The target is a bacterial cytokinin riboside 5'-monophosphate phosphoribohydrolase.

Target sequence: MRITVYAGSSRQARPEFLELAAALGTTVATRGHVLIYGGGNTGLMGAAAEAALAAGGRVEGVILRDFIEHGVHHEGLHELRVVDDMRSRKAGLDGPADAFVALPGGYGTFEELAEILSFRKLGFHTRPVVLLDRDDFWKPWSELLGNAVRAGFEKPERLLFYRITDDAVEAVNWCETG

Starting binder: MTVREYLIDVFEFIMDFDEERFEKAAEFMKENFGKSISPDDDKKAFLQKLSDDELDELAEYVLKKNQ

Structure prediction before any mutation:
Amino acid sequence: MRITVYAGSSRQARPEFLELAAALGTTVATRGHVLIYGGGNTGLMGAAAEAALAAGGRVEGVILRDFIEHGVHHEGLHELRVVDDMRSRKAGLDGPADAFVALPGGYGTFEELAEILSFRKLGFHTRPVVLLDRDDFWKPWSELLGNAVRAGFEKPERLLFYRITDDAVEAVNWCETG
Amino acid sequence: MTVREYLIDVFEFIMDFDEERFEKAAEFMKENFGKSISPDDDKKAFLQKLSDDELDELAEYVLKKNQ
């Protein structure tokens, strides 16, 4: 199957988060799945891609042309699609996916995750979404959505649009069965 | 946190949200799992007795209603 991974690209990411990303990349590859991601070579994004490649998996990227000019693109991928705007990049990341995994990250990761959950809310898909966690990174996300529910902005059932786990094997299991 | 632990936390939240949601979940679990809960029961302790398959079935039921 094709699994899209959203992840932070910061070179300053803590080692335990990099380890989580590598575990995910290895698991996706050893299970015979294709890893689709943002095409970058840094941070958790790069760590997941490198681990999947090292495990013999197929890795495909979708990257902005401007990022290539800054040298942050991964050069060893099976396919790297170059696009000219963020709208096209997000469409290239979500369109081919059978499932989604979000690793820890910043605003870009949050934007990508929120868009897929918004599409689920609108009925555009029912594909599995899992948040792969370390050190309760994703706990405030669920707490914020809980506040949105209590304030009347979301139905409480929408917390089931995703699952949270700290284990890469459980994350891929959900991608396969959800 | 595990997927199971996440699901249990979310179902406790759903069942605590209002009376209608509690009643629908309770009826589903009684009819499909043969397990009964009353409003005075400890919801988290009750949910911890469900199997992984039962938690997944409850999730599918709840999501079906949210379309």

Every structure and binding effect described here is predicted by computation, not measured.

## Candidate 1

How would binding shift if the starting binder took on p.Phe17Tyr + p.Lys49Thr?

It would probably not shift. In the binder's first helix, Tyr17 rests against target Val149 and Pro156 just as phenylalanine does. Position 49 has no lasting target contact either way. The starting binder remains the incumbent, the best design so far.

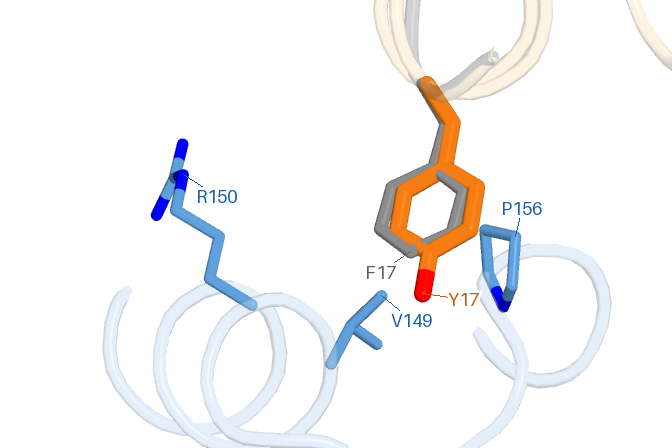
Position 17 with p.Phe17Tyr near target Val149, Arg150 and Pro156, with the old side chain gray, the new one orange and target residues blue. Throughout, dashed lines are the polar contacts of just the one model drawn; the text counts only contacts that most of the models share.

## Candidate 2

Would p.Val3Ile + p.Arg21Tyr likely compromise the binder's hold?

Unlikely; the hold would probably tighten. In the first helix, Ile3 keeps valine's contacts with target Arg163, Thr165 and Glu170, reaches Trp174, and adds a backbone hydrogen bond to Ile164. In the second helix, Tyr21 still lies against target Pro156 and Glu157, replacing arginine's salt bridge to Glu157 with a hydrogen bond. Fuller packing may explain the gain, though neither change is tried alone. Both enter the new incumbent.

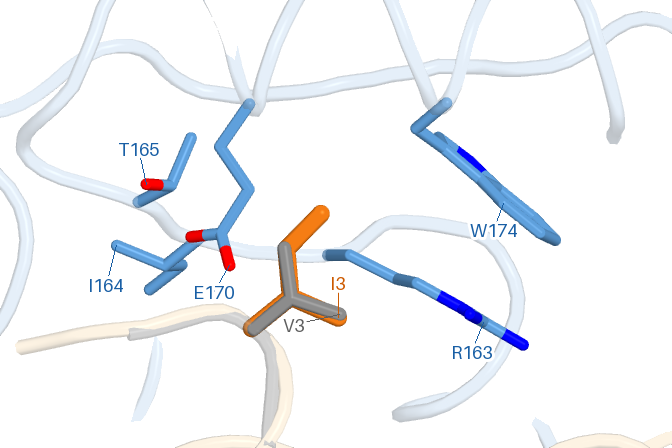
The p.Val3Ile change among target Arg163, Ile164, Thr165, Glu170 and Trp174.

## Candidate 3

Is p.Leu7Asp + p.Leu63Arg expected to be better, worse or a tie?

Much worse. Asp7 forms a salt bridge with target Arg163, which leucine only leans on. In the fourth helix, however, Arg63 gives up leucine's contact with target Phe161 and brings positive charge near Arg120 and Arg163. Binder Ile14 and Ala59 also lose target Leu160. Repulsion and poorer nonpolar packing plausibly outweigh the new bridge. The incumbent stays.

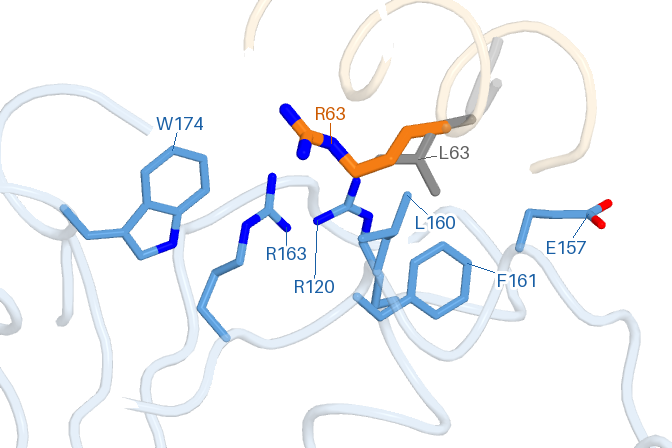
The p.Leu63Arg change with target Arg120, Glu157, Leu160, Phe161, Arg163 and Trp174.

## Candidate 4

What would p.Leu7Lys + p.Ala59Glu do to binding?

It would likely weaken. Lys7 reaches target Trp174 but sits beside the like charge of Arg163. Glu59, in the fourth helix, trades alanine's contact with target Leu160 for a salt bridge to Arg163, while binder Asp56 loses its own bridge to that arginine. Binder Ile14 and Val62 also leave Leu160, suggesting that uncovering this leucine is costly. Neither change is kept.

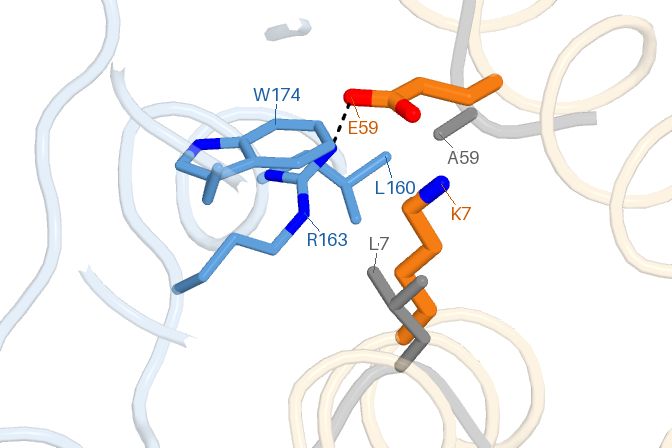
The p.Leu7Lys + p.Ala59Glu pair near target Leu160, Arg163 and Trp174.

## Candidate 5

Would p.Ile37Val + p.Leu50Met be likely to loosen the hold?

Unlikely; it probably stays the same. Both changes swap one nonpolar residue for another in binder loops, with no sustained target contact before or after. The incumbent stands.

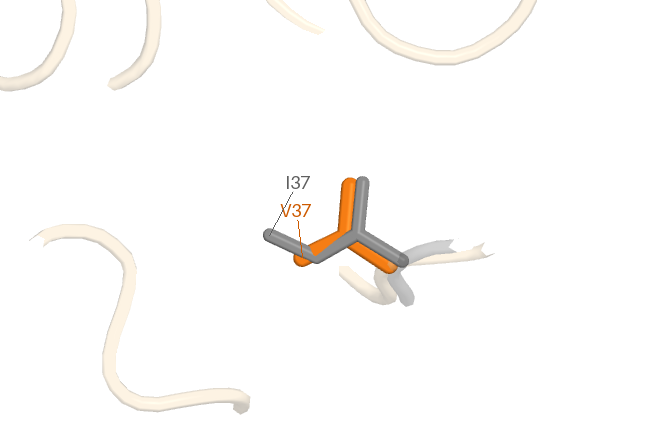
The p.Ile37Val change, with no target residue close enough to draw.

## Candidate 6

Should p.Val10Ala + p.Phe17Tyr come out better, worse or tied?

A predicted tie. Val10, in the binder's first helix, presses on target Leu159 and Leu160, whereas the smaller alanine only grazes them. Tyr17 again preserves the contacts with target Val149 and Pro156. Position 10 apparently tolerates some loss of bulk, at least in this pairing. The incumbent is unchanged.

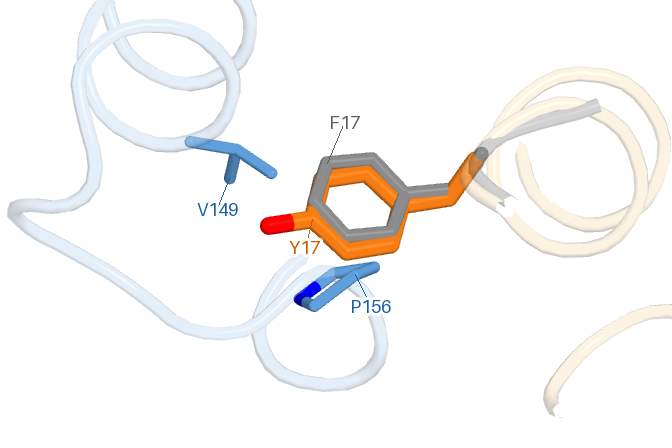
The p.Phe17Tyr change beside target Val149 and Pro156.

## Candidate 7

How would binding respond to p.Glu23Gln + p.Lys49Thr?

Probably very little. The changes remove a charge each from the binder's second and third helices, at positions that do not consistently meet the target in either form. Neither is carried forward.

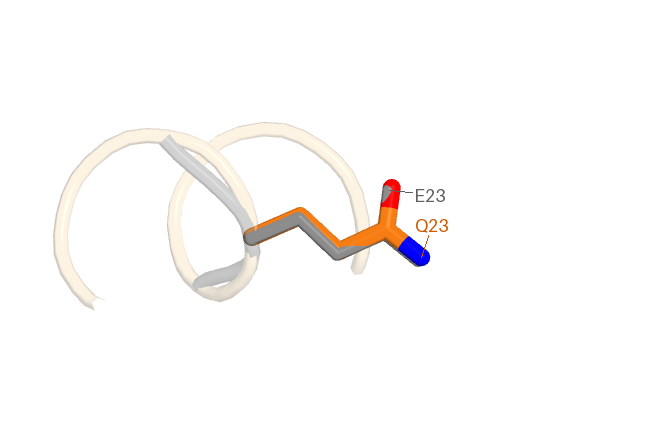
The p.Glu23Gln change, too far from the target for any of its residues to appear.

## Candidate 8

Would p.Met1Leu + p.Val62Tyr likely compromise the hold?

Unlikely; it is predicted to stay level. At the binder's tip, Leu1 reproduces methionine's packing on target Ile164 and its hydrogen bonds to Asp166, which use the binder's backbone and so need no particular side chain. In the fourth helix, Tyr62 drops valine's contact with target Glu157 but still covers Leu160. The incumbent remains.

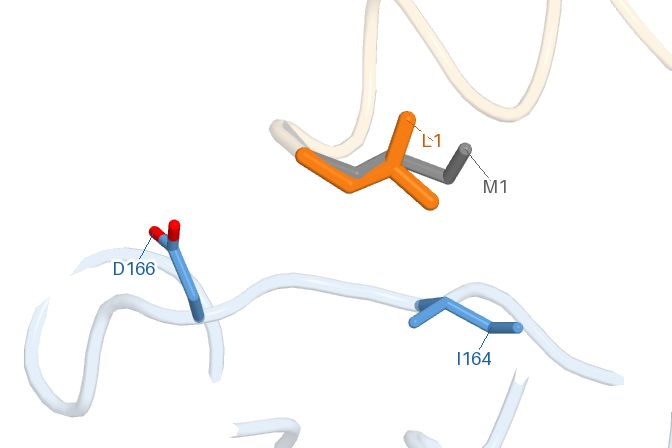
The p.Met1Leu change next to target Ile164 and Asp166.

## Candidate 9

Is the forecast for p.Leu7Glu + p.Leu63Phe better, worse or a tie?

Worse. Glu7 gains a salt bridge to target Arg163 as binder Asp56 loses one. Phe63 touches target Leu160 but, unlike leucine, misses Phe161, and binder Ile14 and Ala59 come away from Leu160. Either charge at position 7 now accompanies a predicted loss, hinting that leucine suits it better, though a second change always clouds the comparison. The incumbent stays.

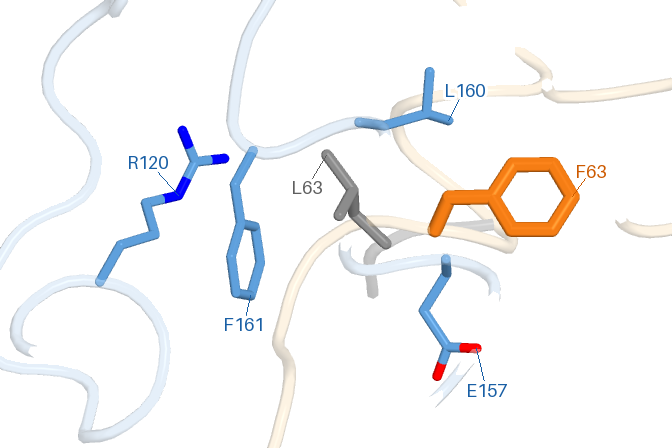
The p.Leu63Phe change with target Arg120, Glu157, Leu160 and Phe161.

## Candidate 10

How would binding shift with p.Ala59Trp + p.Gln67Arg?

It would likely weaken. Trp59 keeps alanine's contact with target Leu160, hydrogen-bonds to that residue's backbone and reaches Trp174. At the binder's end, Gln67 only brushes target Lys155 and Glu157, while Arg67 approaches the positive Arg120. Repulsion there, or crowding by tryptophan, could outweigh the added contacts. Both changes are dropped.

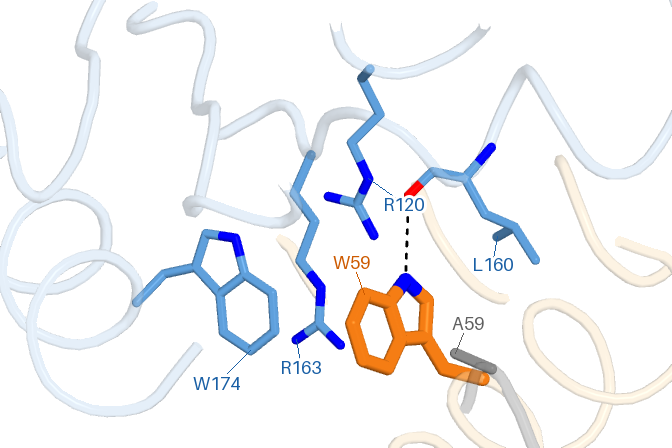
The p.Ala59Trp change among target Arg120, Leu160, Arg163 and Trp174.

## Candidate 11

Would p.Ile3Leu + p.Asp56Tyr be expected to undermine the hold?

Yes, and probably severely. Leu3 loses isoleucine's packing on target Thr165 and Trp174 and its backbone hydrogen bond to Glu170. In the fourth helix, Tyr56 forfeits aspartate's salt bridge with target Arg163 and hardly reaches Glu170. Binder Met1 shifts toward target Asp133, Asp136 and Lys139. Isoleucine's branching may fit better than leucine's, but the two changes cannot be separated. The incumbent stands.

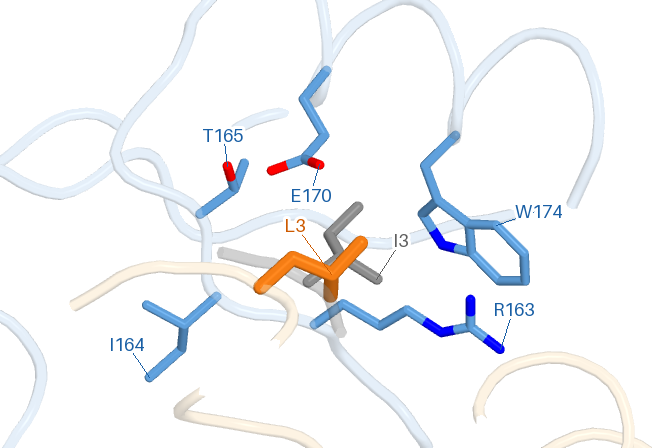
The p.Ile3Leu change with target Arg163, Ile164, Thr165, Glu170 and Trp174.

## Candidate 12

Would p.Phe17Leu + p.Asp56Tyr be predicted as better, worse or tied?

Far worse. Leu17 touches target Pro156 but no longer Val149, perhaps because it lacks the ring's reach. Tyr56 again loses the bridge to target Arg163, and binder Phe13 and Ile14 lose target Pro156 and Leu160, respectively. Tyrosine at 56 is common to two large predicted losses, so it may share responsibility. Neither change is kept.

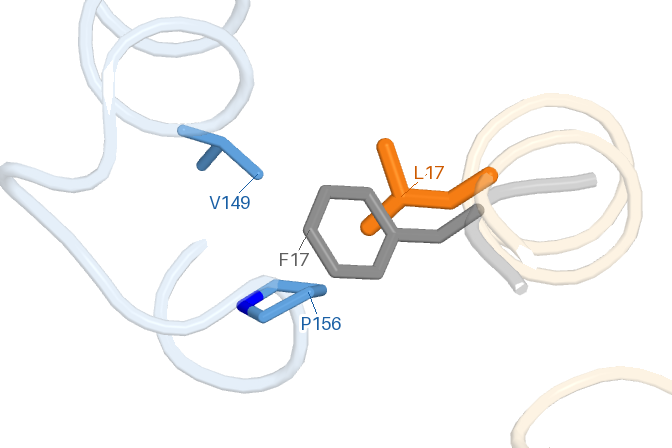
The p.Phe17Leu change beside target Val149 and Pro156.

## Candidate 13

What would happen to binding with p.Arg4Ser + p.Lys24Gln?

It would probably strengthen. These positions, in the binder's first and second helices, have no persistent target contact before or after. Elsewhere, binder Leu63 replaces Val62 against target Glu157, and binder Asp56 loses its bridge to target Arg163, so that bridge seems dispensable. The contacts do not explain the gain, although shedding two positive charges might ease the approach to the target's arginines. This candidate becomes the incumbent.

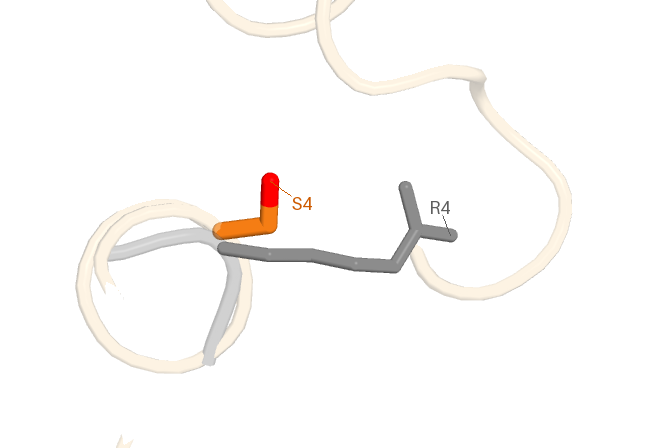
The p.Arg4Ser change, with no target residue near enough to show.

## Candidate 14

Would p.Phe11Gln + p.Phe17Met likely compromise the hold?

Yes, probably by a wide margin. In the incumbent's first helix, Phe11 covers target Leu160, and Phe17 covers target Val149 and Pro156. The candidate cannot be placed reliably on the target, so its contacts are unknown. Replacing two rings with a polar and a flexible side chain may erode the nonpolar face or the binder's fold. The incumbent remains.

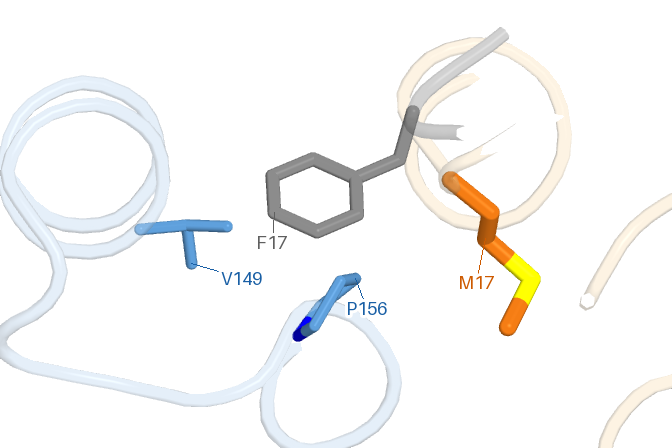
The p.Phe17Met change near target Val149 and Pro156, with the candidate laid onto the incumbent's pose.

## Candidate 15

Is p.Tyr6Phe + p.Ile14Glu likely to be better, worse or a tie?

Much worse, by prediction. Binder Tyr6 hydrogen-bonds to target Tyr162 and the backbone of Leu159, and packs along Tyr162, Arg163 and Ile164. Ile14, on the same helix, lies over target Pro156 and Leu160. After the changes, the binder shifts and neither position keeps a stable contact. Losing the hydroxyl or putting charge on a nonpolar patch could each be responsible. The incumbent stays.

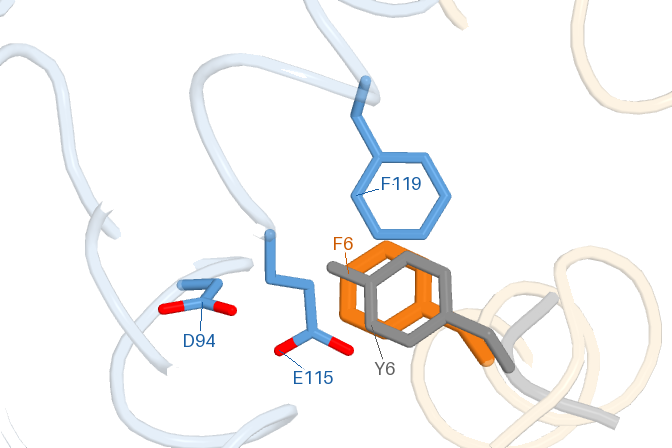
The p.Tyr6Phe change with target Asp94, Glu115 and Phe119, with the incumbent laid onto the new pose.

## What the predictions favor

The best design is candidate 13, carrying p.Val3Ile + p.Arg4Ser + p.Arg21Tyr + p.Lys24Gln. It is predicted to bind far better than the starting binder, with a confidently modelled interface.

Final binder: MTISEYLIDVFEFIMDFDEEYFEQAAEFMKENFGKSISPDDDKKAFLQKLSDDELDELAEYVLKKNQ

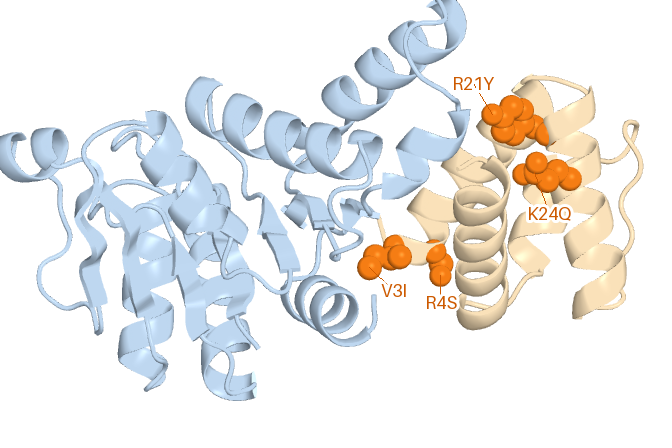
The final complex, with the target pale blue, the binder pale orange and side chains that differ from the start as orange spheres.

The predictions favor nonpolar cover for target Val149, Pro156, Leu159, Leu160 and Phe161. The binder supplies it with phenylalanines at 11 and 13, isoleucine at 14, an aromatic ring at 17, alanine at 59 and leucine at 63. Along the target's neighboring strand, they favor binder Ile3 reaching toward target Trp174, Leu7 against Arg163, and Tyr6 with its hydrogen-bonding hydroxyl. Binder Tyr21 suits target Pro156 and Glu157, while binder positions 1, 10 and 62 allow some variation.

They disfavor charge at binder positions 7, 14, 59 and 63, tyrosine at 56, and added positive charge near target Arg120 and Arg163. New salt bridges to Arg163 do not appear to repay lost packing around Leu160. Because every candidate pairs two changes, these preferences for individual positions remain inferences.